The target was a gamma-glutamylcyclotransferase family protein from Bacillaceae: MNHHLVFVYGTLRKGEKYSYYLNKAECLDENCTIEGQLYDTGWGYPALVCESSEIPVKGELYRVTAEQLIELDKLEDYEENGTNNLYERITAKVETENGPQEAIVYVMISIKDHFKRIEGNDWMLRGN

The starting design was an 84-residue minibinder: MSELERVFEVARRLVEKYRDEFSEEEVEEMFETLDELERVSRVSPLSRSQRRELRETLYELGGFEEGPDNPQRDFAEIYPIGHI

Predicted starting complex, target first:
Amino acid sequence: MNHHLVFVYGTLRKGEKYSYYLNKAECLDENCTIEGQLYDTGWGYPALVCESSEIPVKGELYRVTAEQLIELDKLEDYEENGTNNLYERITAKVETENGPQEAIVYVMISIKDHFKRIEGNDWMLRGN
Amino acid sequence: MSELERVFEVARRLVEKYRDEFSEEEVEEMFETLDELERVSRVSPLSRSQRRELRETLYELGGFEEGPDNPQRDFAEIYPIGHI
């Protein structure tokens, strides 16, 4: 019985361009948060870094199968033991309507100078 | 011209424009990578490892060029990657 909880905060969220990747996954919470800082890469997707912030990062929590997690790893260009991953995959605490949950999150370890901080920490508010 | 051909064209221009930011060996390696990947892309879609190699090259160049000529944006539309 292999299932995983995944927190998404960008283009996989409901209503976003690539939300169809999660069509067959169970959405457990559409309005949950994680500690971090959200950036707009300028490349069509966000970057989340594990730094403190007064405003938490907004996202959604999904339950996925092991097979679905493999497909997400491919989408995020993540390889276990990889040396040049775009995102790293971590486990972090997500604050949900029903209390804290541990979930898988894809994060960037570092950012480029041209990335723009999303001050509201919500991908839907990029451009404010 | 295809969007992928434009990505290779812009990438080569960026390597030339910013070659002083890299060693001579790094510049040679970047051109060799772009040449090989473009040749493969003309006859078949790039494999996962080839897409990663192109992404890594574009990532190194992306720190030097902002705005509408940024090949990383076009790359992410052609090969959906980094969407989370």

The site consisted mostly of loops. Binder helix 3 lay against target D77, E79, N84 and L86, helix 4 covered target W43 and Y45, and the binder's C-terminal tail reached target Y9, G10 and T11. All structures and outcomes were computed rather than measured, with each effect judged by comparing predicted interfaces. Each step made replacements in the best binder so far, called the parent.

## Step 1: Q72F

Binder Q72, on helix 4, rested against target W43. With phenylalanine there, the design underperformed in silico and could not be placed confidently. A rigid ring may have been too bulky beside the tryptophan.

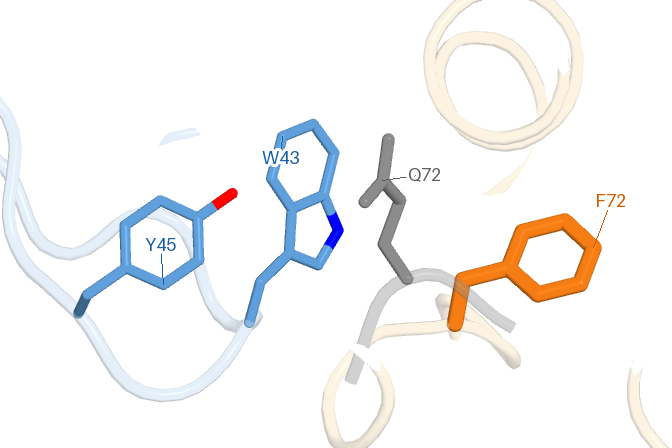
Q72F laid onto the parent's pose near target W43 and Y45, with the old side chain gray, the new one orange and target residues blue. In every panel, a dashed line is a polar contact in that particular model; a bond that most other predictions lack is treated as absent in the text.

## Step 2: G63L and N70E

Both replacements fell in a binder loop, where G63 grazed target K112 and H114, and N70 packed against and hydrogen-bonded to target W43. The pair badly underperformed in silico, leaving no reliable pose. Losing the amide or the glycine's flexibility could have been responsible.

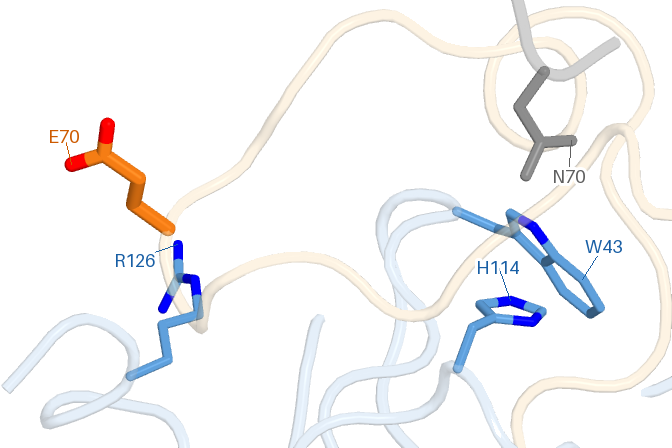
N70E laid onto the parent's pose near target W43 and H114.

## Step 3: R48E and R73I

Binder R48, on helix 3, touched target K74. On helix 4, R73 lay against target W43 and hydrogen-bonded to the backbone of target G42. In silico, this variant fell far below the parent, and its placement was uncertain. Isoleucine cannot form that bond, and glutamate may have been repelled by nearby target acids.

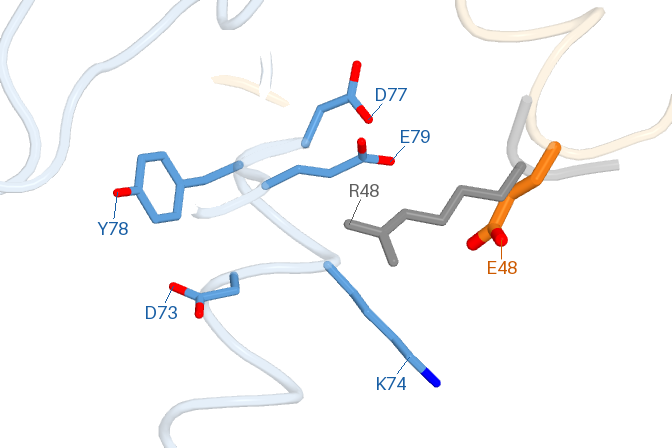
R48E near target K74, D77 and E79.

## Step 4: Y59W and I84V

Binder Y59, on helix 3, contacted target W43 and K112, while the terminal I84 sat among target Y9, E76, Y87 and Y106. The combination outperformed the parent in silico and was carried forward.

W59 additionally reached target L86, M108 and F115. V84 kept the backbone bonds to target Y9 and G10 and now touched target P46. The larger indole plausibly filled a hydrophobic patch better, though neither replacement was tested alone.

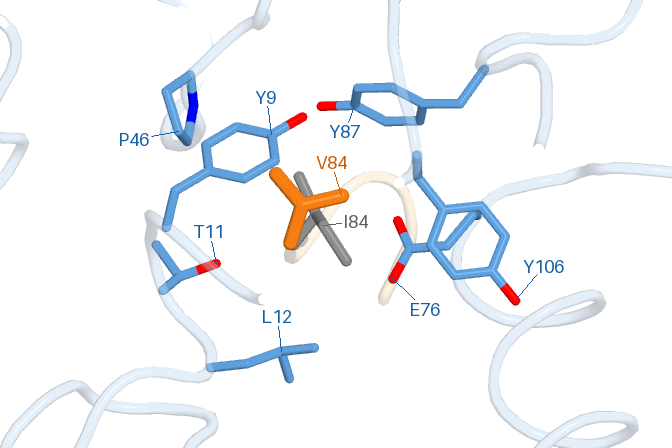
I84V among target Y9, P46, Y87 and Y106.

## Step 5: H83P

In the binder's tail, H83 hydrogen-bonded to target T11 and E76 and packed against target Y18, Y45 and L75. Proline underperformed in silico. It nestled among target L12, Y18, L75 and E76 but made neither hydrogen bond, which may have outweighed the new packing in this parent.

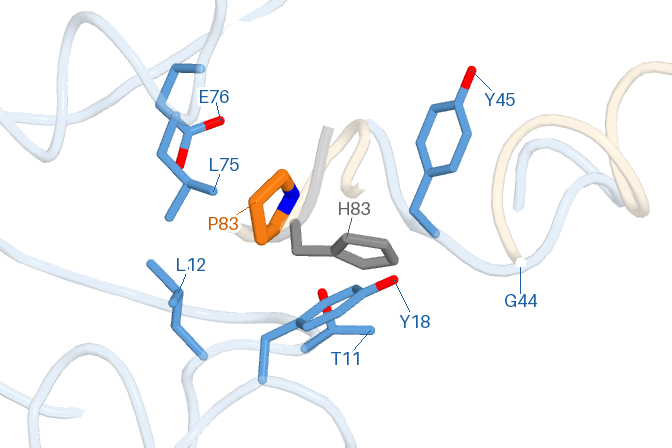
H83P near target T11, L12, Y18 and E76.

## Step 6: P80E

Binder P80, earlier in the tail, leaned on target Y18. Glutamate outperformed it in silico by a wide margin and joined the parent.

E80 kept that contact and hydrogen-bonded to target Y21, while binder R48 traded target K74 for salt bridges with target D77 and E79. The benefit need not have come from these bonds, since removing proline may itself have let the tail settle better.

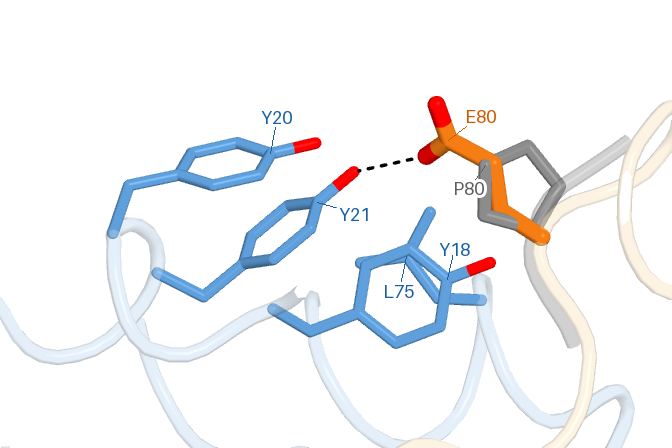
P80E beside target Y18 and Y21.

## Step 7: E80P and H83A

Binder E80 held its bond to target Y21, and H83 now packed against target L12, Y18, Y21 and L75. Replacing both produced a large underperformance in silico. Both new residues touched target Y18 and L75, but neither reached Y21. Restoring proline probably undid the previous gain, and the small alanine may have added to the cost.

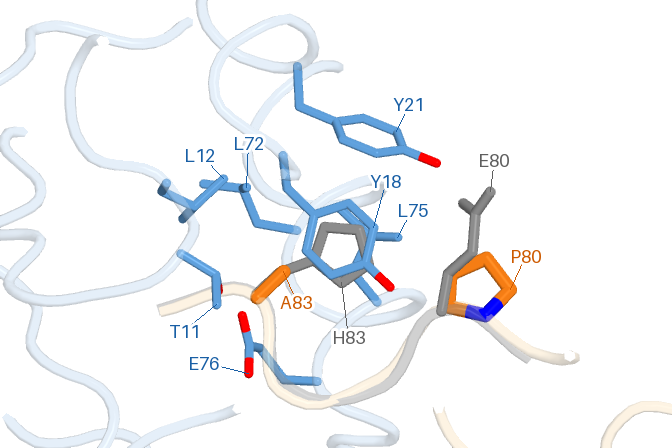
H83A and E80P near target Y18, Y21 and L75.

## Step 8: R48Q and G62L

Binder R48 formed salt bridges with target D77 and E79, and loop residue G62 skimmed target W43, K112 and H114. The variant severely underperformed in silico and had no dependable pose. Leucine may have crowded or strained the loop, although the charge at 48 was lost at the same time.

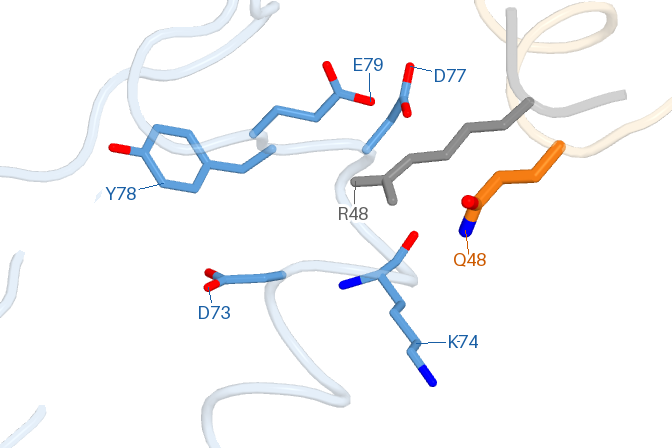
R48Q laid onto the parent's pose near target D77 and E79.

## Step 9: E56Y and G63S

On binder helix 3, E56 hydrogen-bonded to target N84, while binder G63 only brushed target H114. Together the replacements underperformed in silico. Y56 still touched target N84 but lost the bond, and S63 gained one to target K112. That exchange, or a stiffer loop, may have been unfavorable.

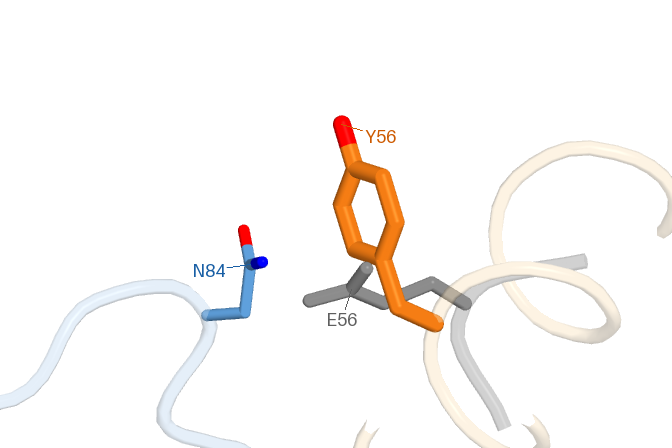
E56Y beside target N84.

## Step 10: G63T and V84F

Binder G63 had little target contact, whereas V84 was tucked against target Y9, P46, Y87 and Y106. The parent far outperformed this variant in silico.

T63 bonded to target K112. F84 retained the backbone bonds to target Y9 and G10 but lost its bond to target T11 and its packing on P46. The ring may have been too large, or the loop may have needed glycine.

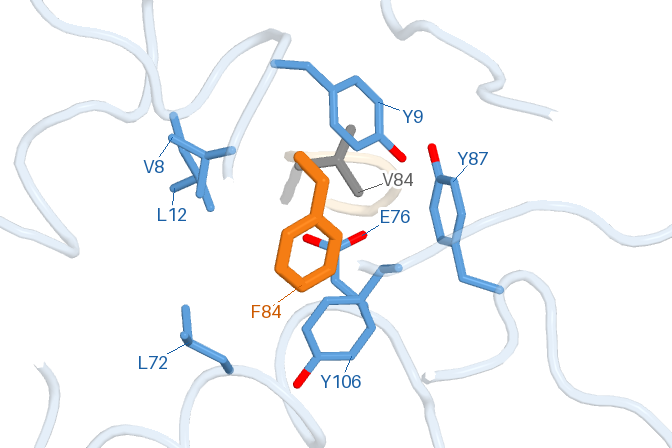
V84F among target Y9, L12, E76 and Y87.

## Step 11: R48N

Besides its salt bridges, binder R48 hydrogen-bonded to the backbone of target Y78. Asparagine roughly matched the parent in silico and was not kept. N48 scarcely reached target E79, but binder R51 now paired with target D77, perhaps compensating. This tolerance made G62L the likelier culprit in step 8.

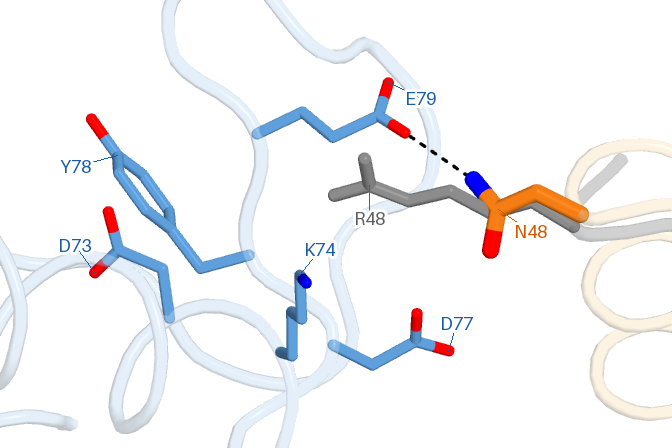
R48N near target D77, Y78 and E79.

## Step 12: E56D and G63Y

This step again replaced binder E56, the partner of target N84, and G63, near target H114. The design underperformed heavily in silico, and its pose shifted.

D56 only grazed target W43, Y63 found no steady partner, and binder R55 lost its salt bridge to target D77. A shorter acid, a bulkier loop or both could have displaced helix 3.

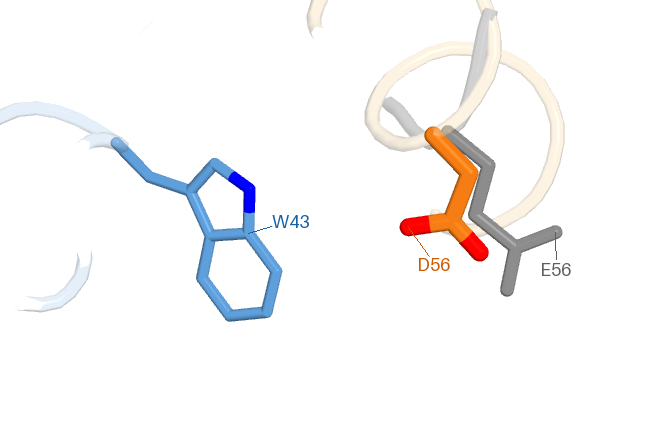
E56D near target W43, with the parent laid onto the new pose.

## Step 13: R52A and G82R

Binder R52, on helix 3, paired with target D77 and E79 and hydrogen-bonded to target N85. In the tail, the G82 backbone bonded to target T11. A steep underperformance followed in silico, with no trustworthy placement. Alanine could not sustain that polar network, and arginine may not have fitted in the tail.

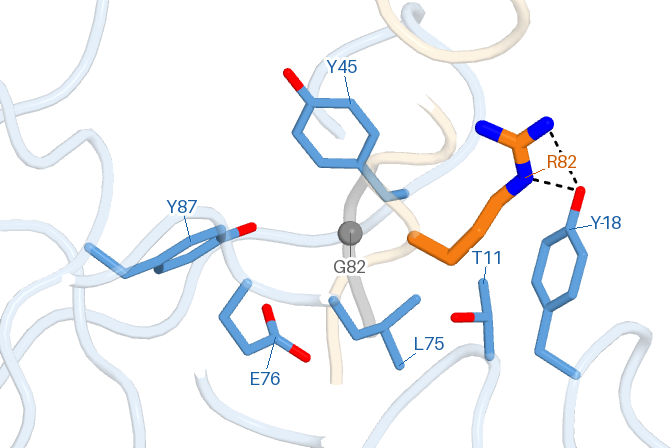
G82R near target T11, L75 and Y87.

## Step 14: E80F

Binder E80 touched target Y18 and bonded to target Y21. Phenylalanine performed about equally in silico, so glutamate stayed. F80 packed against target Y18 without the hydrogen bond, suggesting that step 6 owed more to removing proline than to adding an acid.

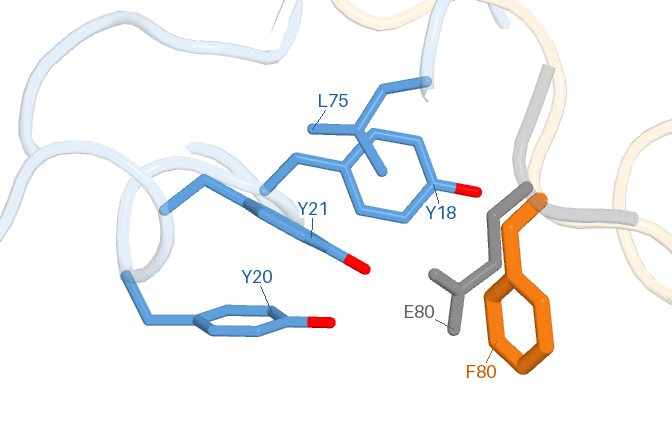
E80F beside target Y18 and Y21.

## Step 15: E60Q and H83P

Binder E60, on helix 3, lay at the edge of target K112, and H83 sat among target L12, Y18, Y21 and L75. This pair outperformed the parent in silico, and both replacements were kept.

Q60 remained peripheral, and P83 had the same partners as in step 5, so the new contacts did not explain the reversal. Histidine had already lost its bond to target T11 in this parent, perhaps making it cheaper to replace, but E60Q could also have contributed.

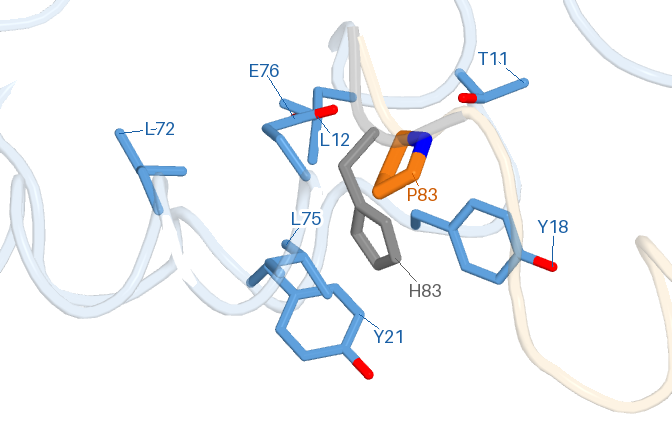
H83P among target L12, Y18, L75 and E76.

## Step 16: E32A and Q72A

Binder E32, on helix 2, had no steady target contact, while Q72 rested on target W43. The double alanine variant underperformed in silico. A72 still touched the tryptophan and A32 remained without a partner, so the contacts offered no clear cause.

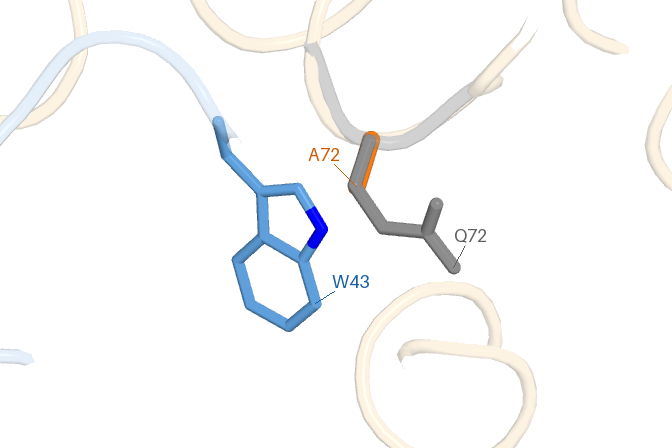
Q72A beside target W43.

## Step 17: E56Y and A76L

Binder E56 bonded to target N84, and A76, on helix 4, sat against target Y45. In silico, the replacements underperformed by a large margin. Both residues kept their packing partners, but the hydrogen bond disappeared, as did the tail's contacts from I81 to target Y45 and from G82 to target T11. Leucine may have nudged the tail aside, compounding the loss at 56.

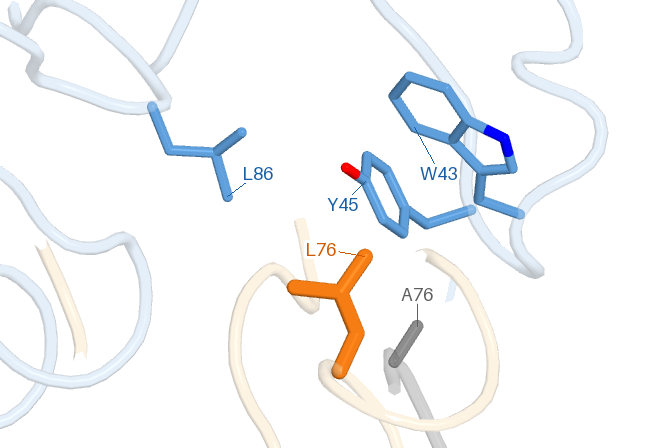
A76L near target W43, Y45 and L86.

## The final design

The best design came from step 15 and carried Y59W, E60Q, P80E, H83P and I84V: MSELERVFEVARRLVEKYRDEFSEEEVEEMFETLDELERVSRVSPLSRSQRRELRETLWQLGGFEEGPDNPQRDFAEIYEIGPV

It far outperformed the starting design in silico, and its interface was predicted with confidence.

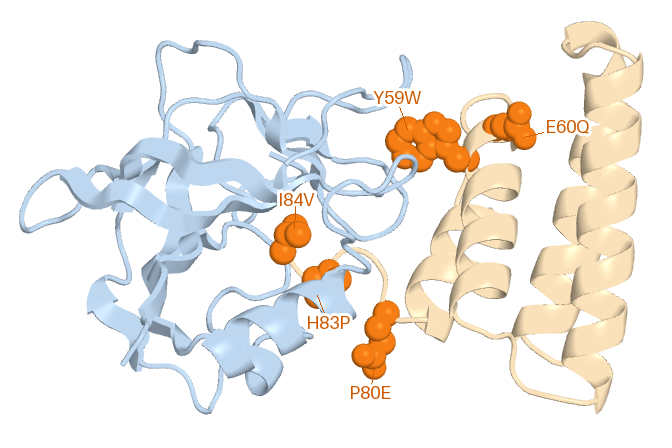
The final complex, with the target pale blue, the binder pale orange and side chains that differ from the start as orange spheres.

On binder helix 3, the predictions favored arginines at 52 and 55 facing target D77, glutamate at 56 bonding to target N84, and tryptophan at 59 against target W43, L86 and F115. Position 48 tolerated asparagine. On helix 4, they favored keeping Q72 and R73 against target W43, with a small alanine at 76 against target Y45.

In the binder's tail, the clearest preference was for glutamate or phenylalanine over proline at 80, beside target Y18. The favored tail ended in compact residues: G82 and V84 offered their backbones to the target's Y9–T11 loop, and P83 was favored only alongside E80 and Q60. The predictions argued against bulk at binder 72, 76 or 84 and against replacing the glycines at 62, 63 or 82, although only the warning at 72 rested on a replacement tested alone.